Side-chain swaps in a nanobody against a PIN domain nuclease

A methionine on a helix, met by both CDR1 and CDR3 of the starting nanobody, is the landmark of this site. It belongs to the target, a PIN domain nuclease from an Actinomycetes toxin-antitoxin system.

Target sequence: MPVLDASALLALTYREDGHDHVAAQLGDDAVVSAVNWSEMLQKISAHGGDADRIGDMLRAMGLRIEPLDAEDARRAARLYPHTREAVLSLGDRACLALAARLGRVAITADRAWKNVDGLALDDDVVRIDLIRG

Starting nanobody: QVQLQESGGGLVQPGGSLRLSCAASGFTISTGASYWVRQAPEKGLEWVSVISGKSGKTYYADSVKGRFTVSRDNAKNTLYLQMNSLKPEDAAQYYCAKLIYDDENIMNFVRGQGTQVTVSS

In silico complex, binder last:
């Protein structure tokens, strides 16, 4: 059960390098934070795409959207000192918090996330899977 | 015109087997990943299996691993799901699904009407 970030979903949407890797994971009870969901939809609209149609298709394939609750928001805040130099956004940290809590791998196209692979977060551990080298 | 048509569903006893077929038209089945998904009454859509495009690697949901096998026949442009050791919880409407890319390299989703699998003694 992977946790996908916006960059992974955009790579799937626009046939970028790594899209086949994302497609293979999408059907494995895939999850996305609502923060990354919002970021993905915004970026699709900004590129002139139909964000609602793309979102509907992803949900029809079983992608689940998890809210960012207060505890995951706290975890995302606690990630900030470890992710500041990599310039990871609030959205990136929301994805990592969700993945760590679920004990699942975070799947991204952003190589900067490698810097936090194996990072301890409370009783959980961050795991990263890059969709391309 | 891209279309998928599922067939092969039916009623079987627990422990029985069925083979589902998914005929593709308007595109080549080996282009991109192909999925089997299912939906039981009053439940959400559940992923069952995927076969990757070029490599042909297969992946399965834990609930079906070891019992179900996804395959394809490129000459017939057809995807298959062999379901063995069927359980009552496998009863569902089964769909094949395909992510395809249009001329602008934007993904699109194609799914057939589904085929019903019923498991009862």

All structures and binding effects here are computed predictions, not laboratory measurements. Each step alters the parent sequence, meaning the best design so far. Residues are numbered sequentially along each chain, not by an antibody scheme, and are the binder's unless marked as the target's.

1. Is Y101->L in CDR3 an upgrade over the parent sequence for binding? Result: No, it is predicted to be a large downgrade. Y101 lies against target R15 and H19 and hydrogen-bonds to that histidine and the target L12 backbone. With leucine, the binder cannot be placed reliably, suggesting that the ring, its hydrogen bonding or both matter.

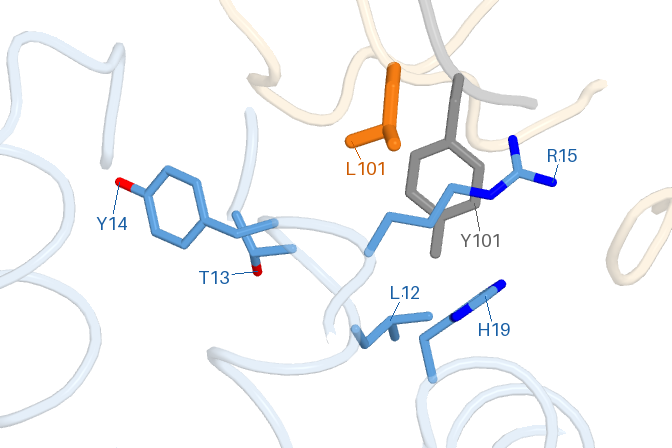
Y101->L near target L12, R15 and H19, with the old side chain gray, the new one orange and target residues blue. These views use one predicted model apiece and draw its polar contacts as dashes; the description keeps to bonds found in a majority of the models.

2. Does K57->R in CDR2 make the binder–target association less stable? Result: No, modelled stability is about the same. Neither positive side chain keeps hold of the target in this design, and K57 stays.

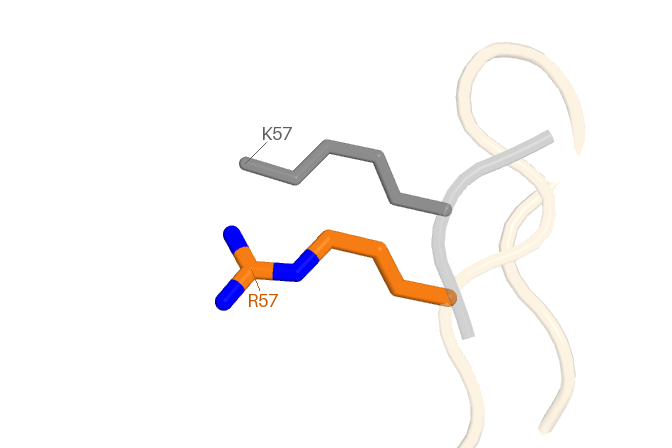
K57->R, with no target residue close enough to draw.

3. Is M107->L in CDR3 likely to make the binder stickier toward the target? Result: Yes, it is predicted to be stickier, and L107 joins the parent sequence. Leucine keeps the contacts with target L12, T13 and M57 and the backbone hydrogen bond to target T13. It gives up target I54 and L58, while L99 loses target L12. Those losses do not explain a gain, though the less flexible leucine may cost less to hold in this hydrophobic patch.

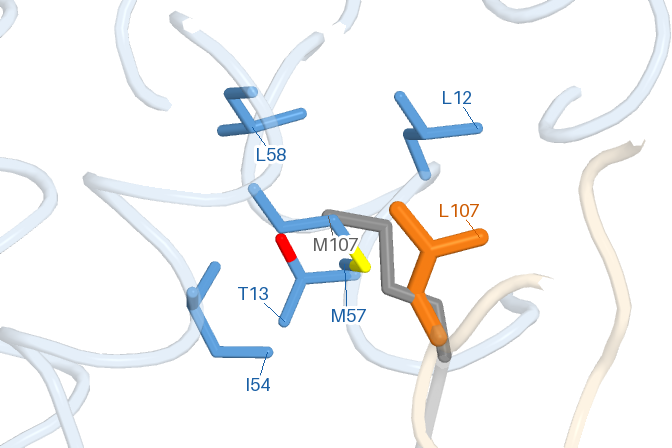
M107->L among target L12, T13, I54, M57 and L58.

4. Is Y101->Q an upgrade over the parent sequence? Result: No, it is a steep computed downgrade. Tyrosine's fit against target L12, R15 and H19 gives way to an uncertain placement. Glutamine can form hydrogen bonds, so that ability alone seems insufficient here.

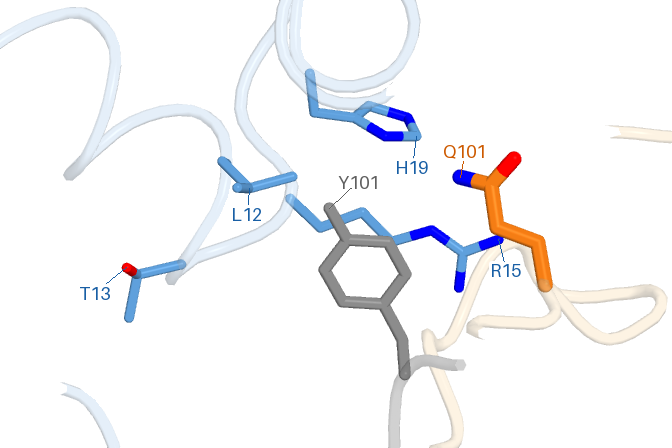
Y101->Q laid onto the earlier design's pose, beside target L12, R15 and H19.

5. Does K57->L make the association less stable? Result: No, predicted stability hardly moves. Leucine, like lysine, makes no lasting contact, so the charge appears to contribute little in this setting. The parent sequence is unchanged.

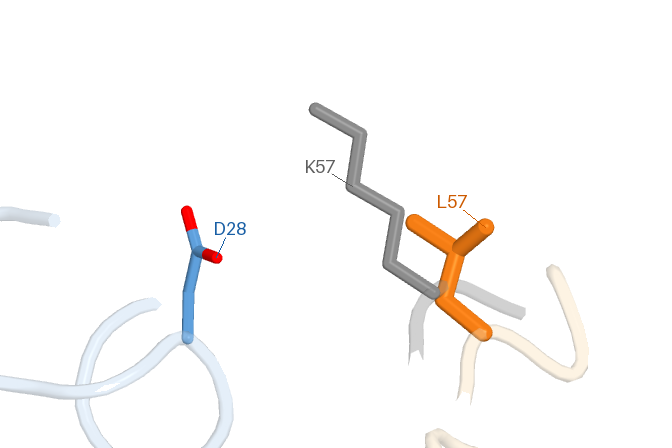
K57->L near target D28.

6. Is S52->L/L107->M likely to make the binder stickier? Result: No, it is expected to be less sticky, and neither swap is kept. In CDR2, L52 reaches target A24 where serine had no stable contact. M107 regains target I54 and L58, and L99 regains target L12, but Y59 loses a hydrogen bond to target D28. Undoing step 3 could account for the decline, so the effect of L52 itself is unclear.

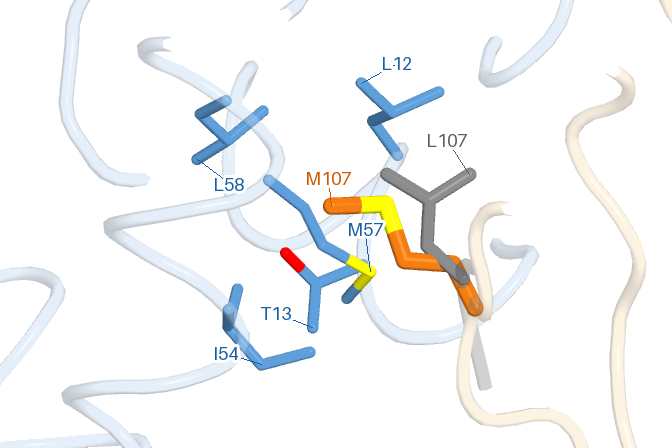
L107->M among target L12, T13, I54, M57 and L58.

7. Is Y101->E an upgrade for binding? Result: No, the prediction is a severe downgrade. No dependable bound arrangement emerges. Glutamate has no ring to lay against target R15 and H19, and its charged side chain cannot donate a hydrogen bond to the target L12 backbone. Either lack may contribute.

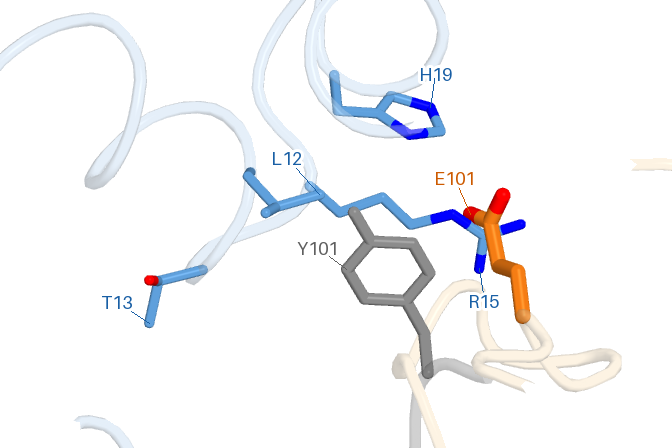
Y101->E laid onto the earlier design's pose, beside target L12, R15 and H19.

8. Does Y101->W make the association less stable? Result: No, computed stability is about the same, and Y101 stays. Tryptophan still rests on target L12, R15 and H19 and bonds to the target L12 backbone, but drops the hydrogen bond to target H19. Set beside leucine, glutamine and glutamate, it suggests that this position needs an aromatic ring with a hydrogen-bond donor.

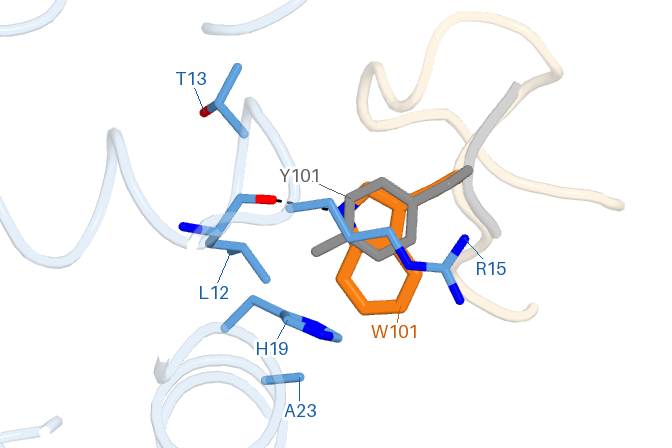
Y101->W beside target L12, R15, H19 and A23.

9. Is Y101->W/N108->L, both in CDR3, likely to make the binder stickier? Result: No, it is modelled as less sticky and is set aside. L108, like asparagine, only grazes target R53 and M57. W101 keeps the backbone bond to target L12 but loses the packing there and the bond to target H19. Hydrogen bonds from Y59 to target D28 and from N105 to target R15 also vanish. Since tryptophan alone is neutral, the loss points to L108, at least in this pairing.

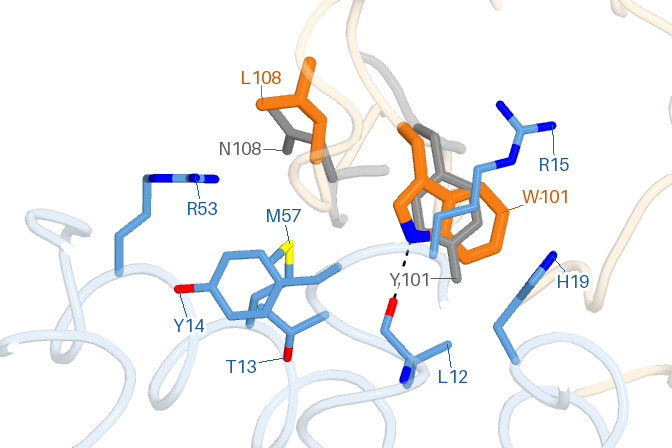
Y101->W/N108->L with target L12, R15, H19, R53 and M57.

10. Is N108->D an upgrade over the parent sequence? Result: No, it is a large predicted downgrade. Asparagine brushes target R53 and M57, and aspartate might seem a natural partner for that arginine, yet the variant yields no trustworthy complex. Such light contacts do not explain so large a drop.

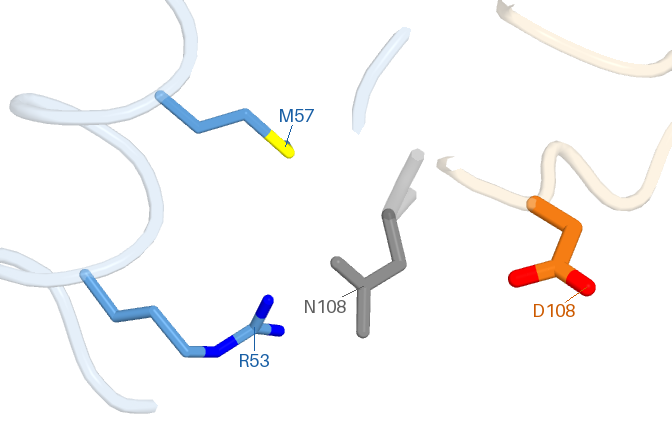
N108->D laid onto the earlier design's pose, near target R53 and M57.

11. Does S52->N in CDR2 make the association less stable? Result: No, the modelled association becomes far more stable, and N52 is carried forward. Serine has no consistent partner, whereas asparagine hydrogen-bonds to the backbone of target A24, in a helix. Its longer, amide-tipped side chain probably spans a gap that serine cannot.

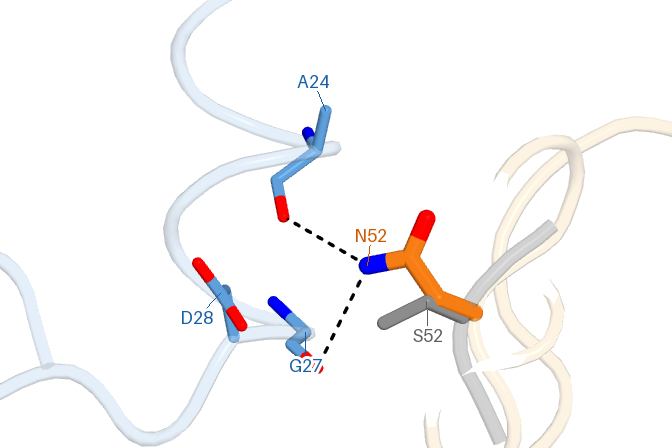
S52->N near target A24, G27 and D28.

12. Is L107->E likely to make the binder stickier? Result: No, it is predicted to be much less sticky, so L107 remains. Leucine nestles against target L12, T13 and M57, with its backbone bonded to target T13 and R53. Glutamate leaves the binder's position in doubt, plausibly because burying a charge in a patch that accepts leucine and methionine is costly.

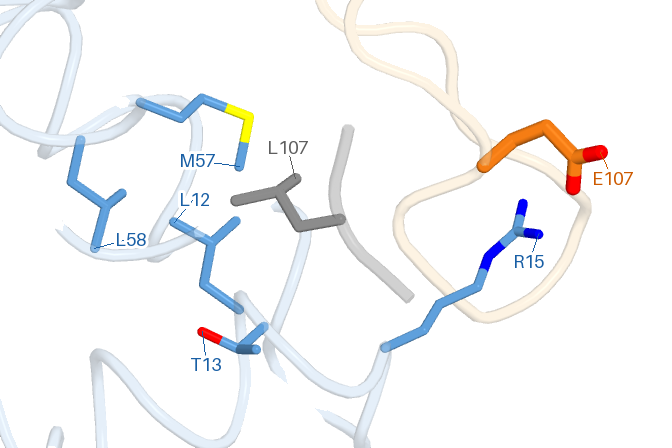
L107->E laid onto the earlier design's pose, among target L12, T13, M57 and L58.

13. Is G32->Y/K57->R an upgrade for binding? Result: Yes, it is a predicted upgrade, and both swaps enter the parent sequence. R57 forms a salt bridge with target D28, a loop residue that lysine only skims. In CDR1, neither G32 nor Y32 holds a contact. The bridge is a tempting explanation, but arginine alone is neutral on the earlier parent in step 2 and tyrosine is never tried alone, so the credit belongs to the pair.

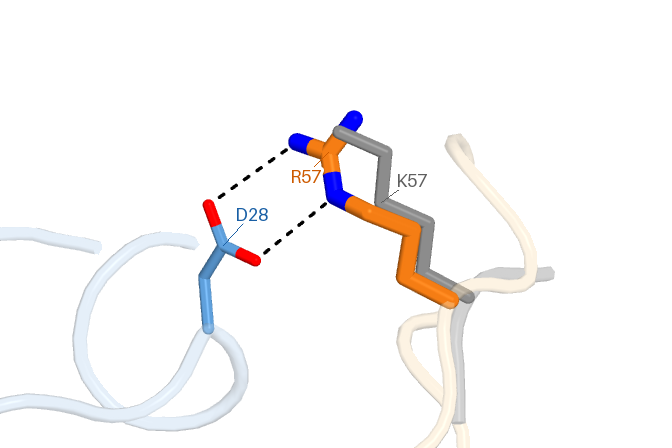
K57->R beside target D28.

14. Does N52->A make the association less stable? Result: Yes, it is computed to be far less stable, and N52 stays. Alanine touches target D28 but gives up the hydrogen bond to the target A24 backbone. Together with step 11, this suggests that the bond is worth much more than a small nonpolar contact.

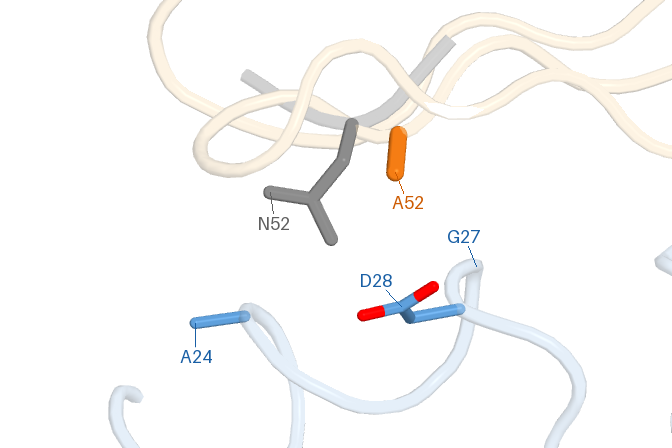
N52->A near target A24, G27 and D28.

15. Is F109->I in CDR3 likely to make the binder stickier? Result: No, expected stickiness is essentially unchanged, and F109 is retained. Phenylalanine leans on target M57, while isoleucine meets both target M57 and M61. These flexible methionines seem to accommodate either hydrophobic shape.

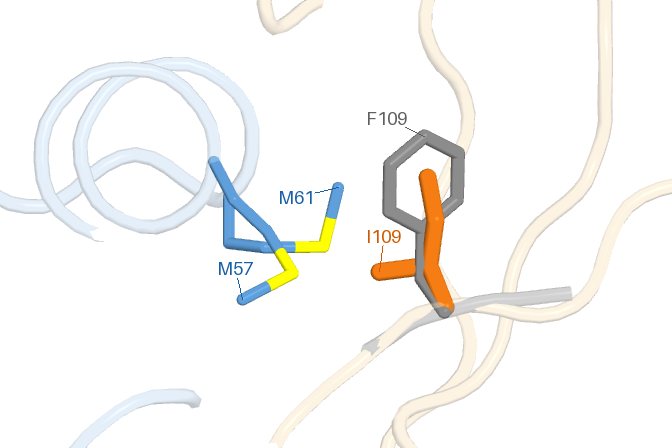
F109->I beside target M57 and M61.

16. Is Y35->I/Y59->R an upgrade over the parent sequence? Result: No, it is a major predicted downgrade, and neither swap is kept. In CDR1, I35 preserves the contact with target M61 and adds target A60, while F109 also gains target M61. In CDR2, R59 still touches target D29 and forms a salt bridge with it, but loses tyrosine's hydrogen bond and packing with target D28. Losing either tyrosine could be responsible.

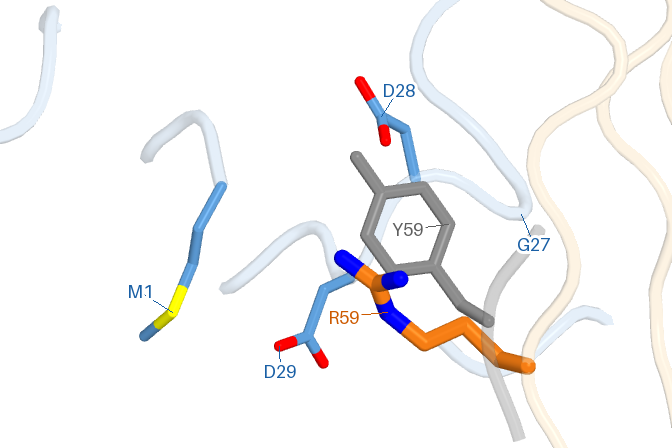
Y59->R near target M1, G27, D28 and D29.

The best design overall comes from step 13. It carries G32->Y/S52->N/K57->R/M107->L, has a confidently modelled interface and is predicted to bind far better than the start.

Final sequence: QVQLQESGGGLVQPGGSLRLSCAASGFTISTYASYWVRQAPEKGLEWVSVINGKSGRTYYADSVKGRFTVSRDNAKNTLYLQMNSLKPEDAAQYYCAKLIYDDENILNFVRGQGTQVTVSS

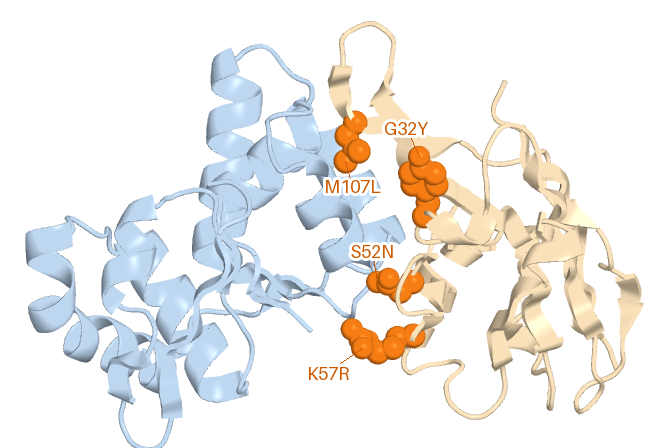
The whole final complex, with the target pale blue, the binder pale orange and side chains that differ from the start as orange spheres.

Against this target, the predictions favor a CDR3 with an aromatic hydrogen-bond donor at 101, tyrosine or tryptophan, facing target L12, R15 and H19. They prefer leucine to methionine at 107, against target L12, T13 and M57, and asparagine to leucine or aspartate at 108, near target R53. Position 109 accepts phenylalanine or isoleucine.

In CDR2, they favor asparagine at 52 to reach the target A24 backbone. Arginine at 57, facing target D28, is supported together with Y32, and the tyrosines at 35 and 59 are best kept against target M61 and D28. The predictions argue against acidic side chains at 101, 107 or 108, leucine or glutamine at 101, serine or alanine at 52, and the combination of I35 with R59.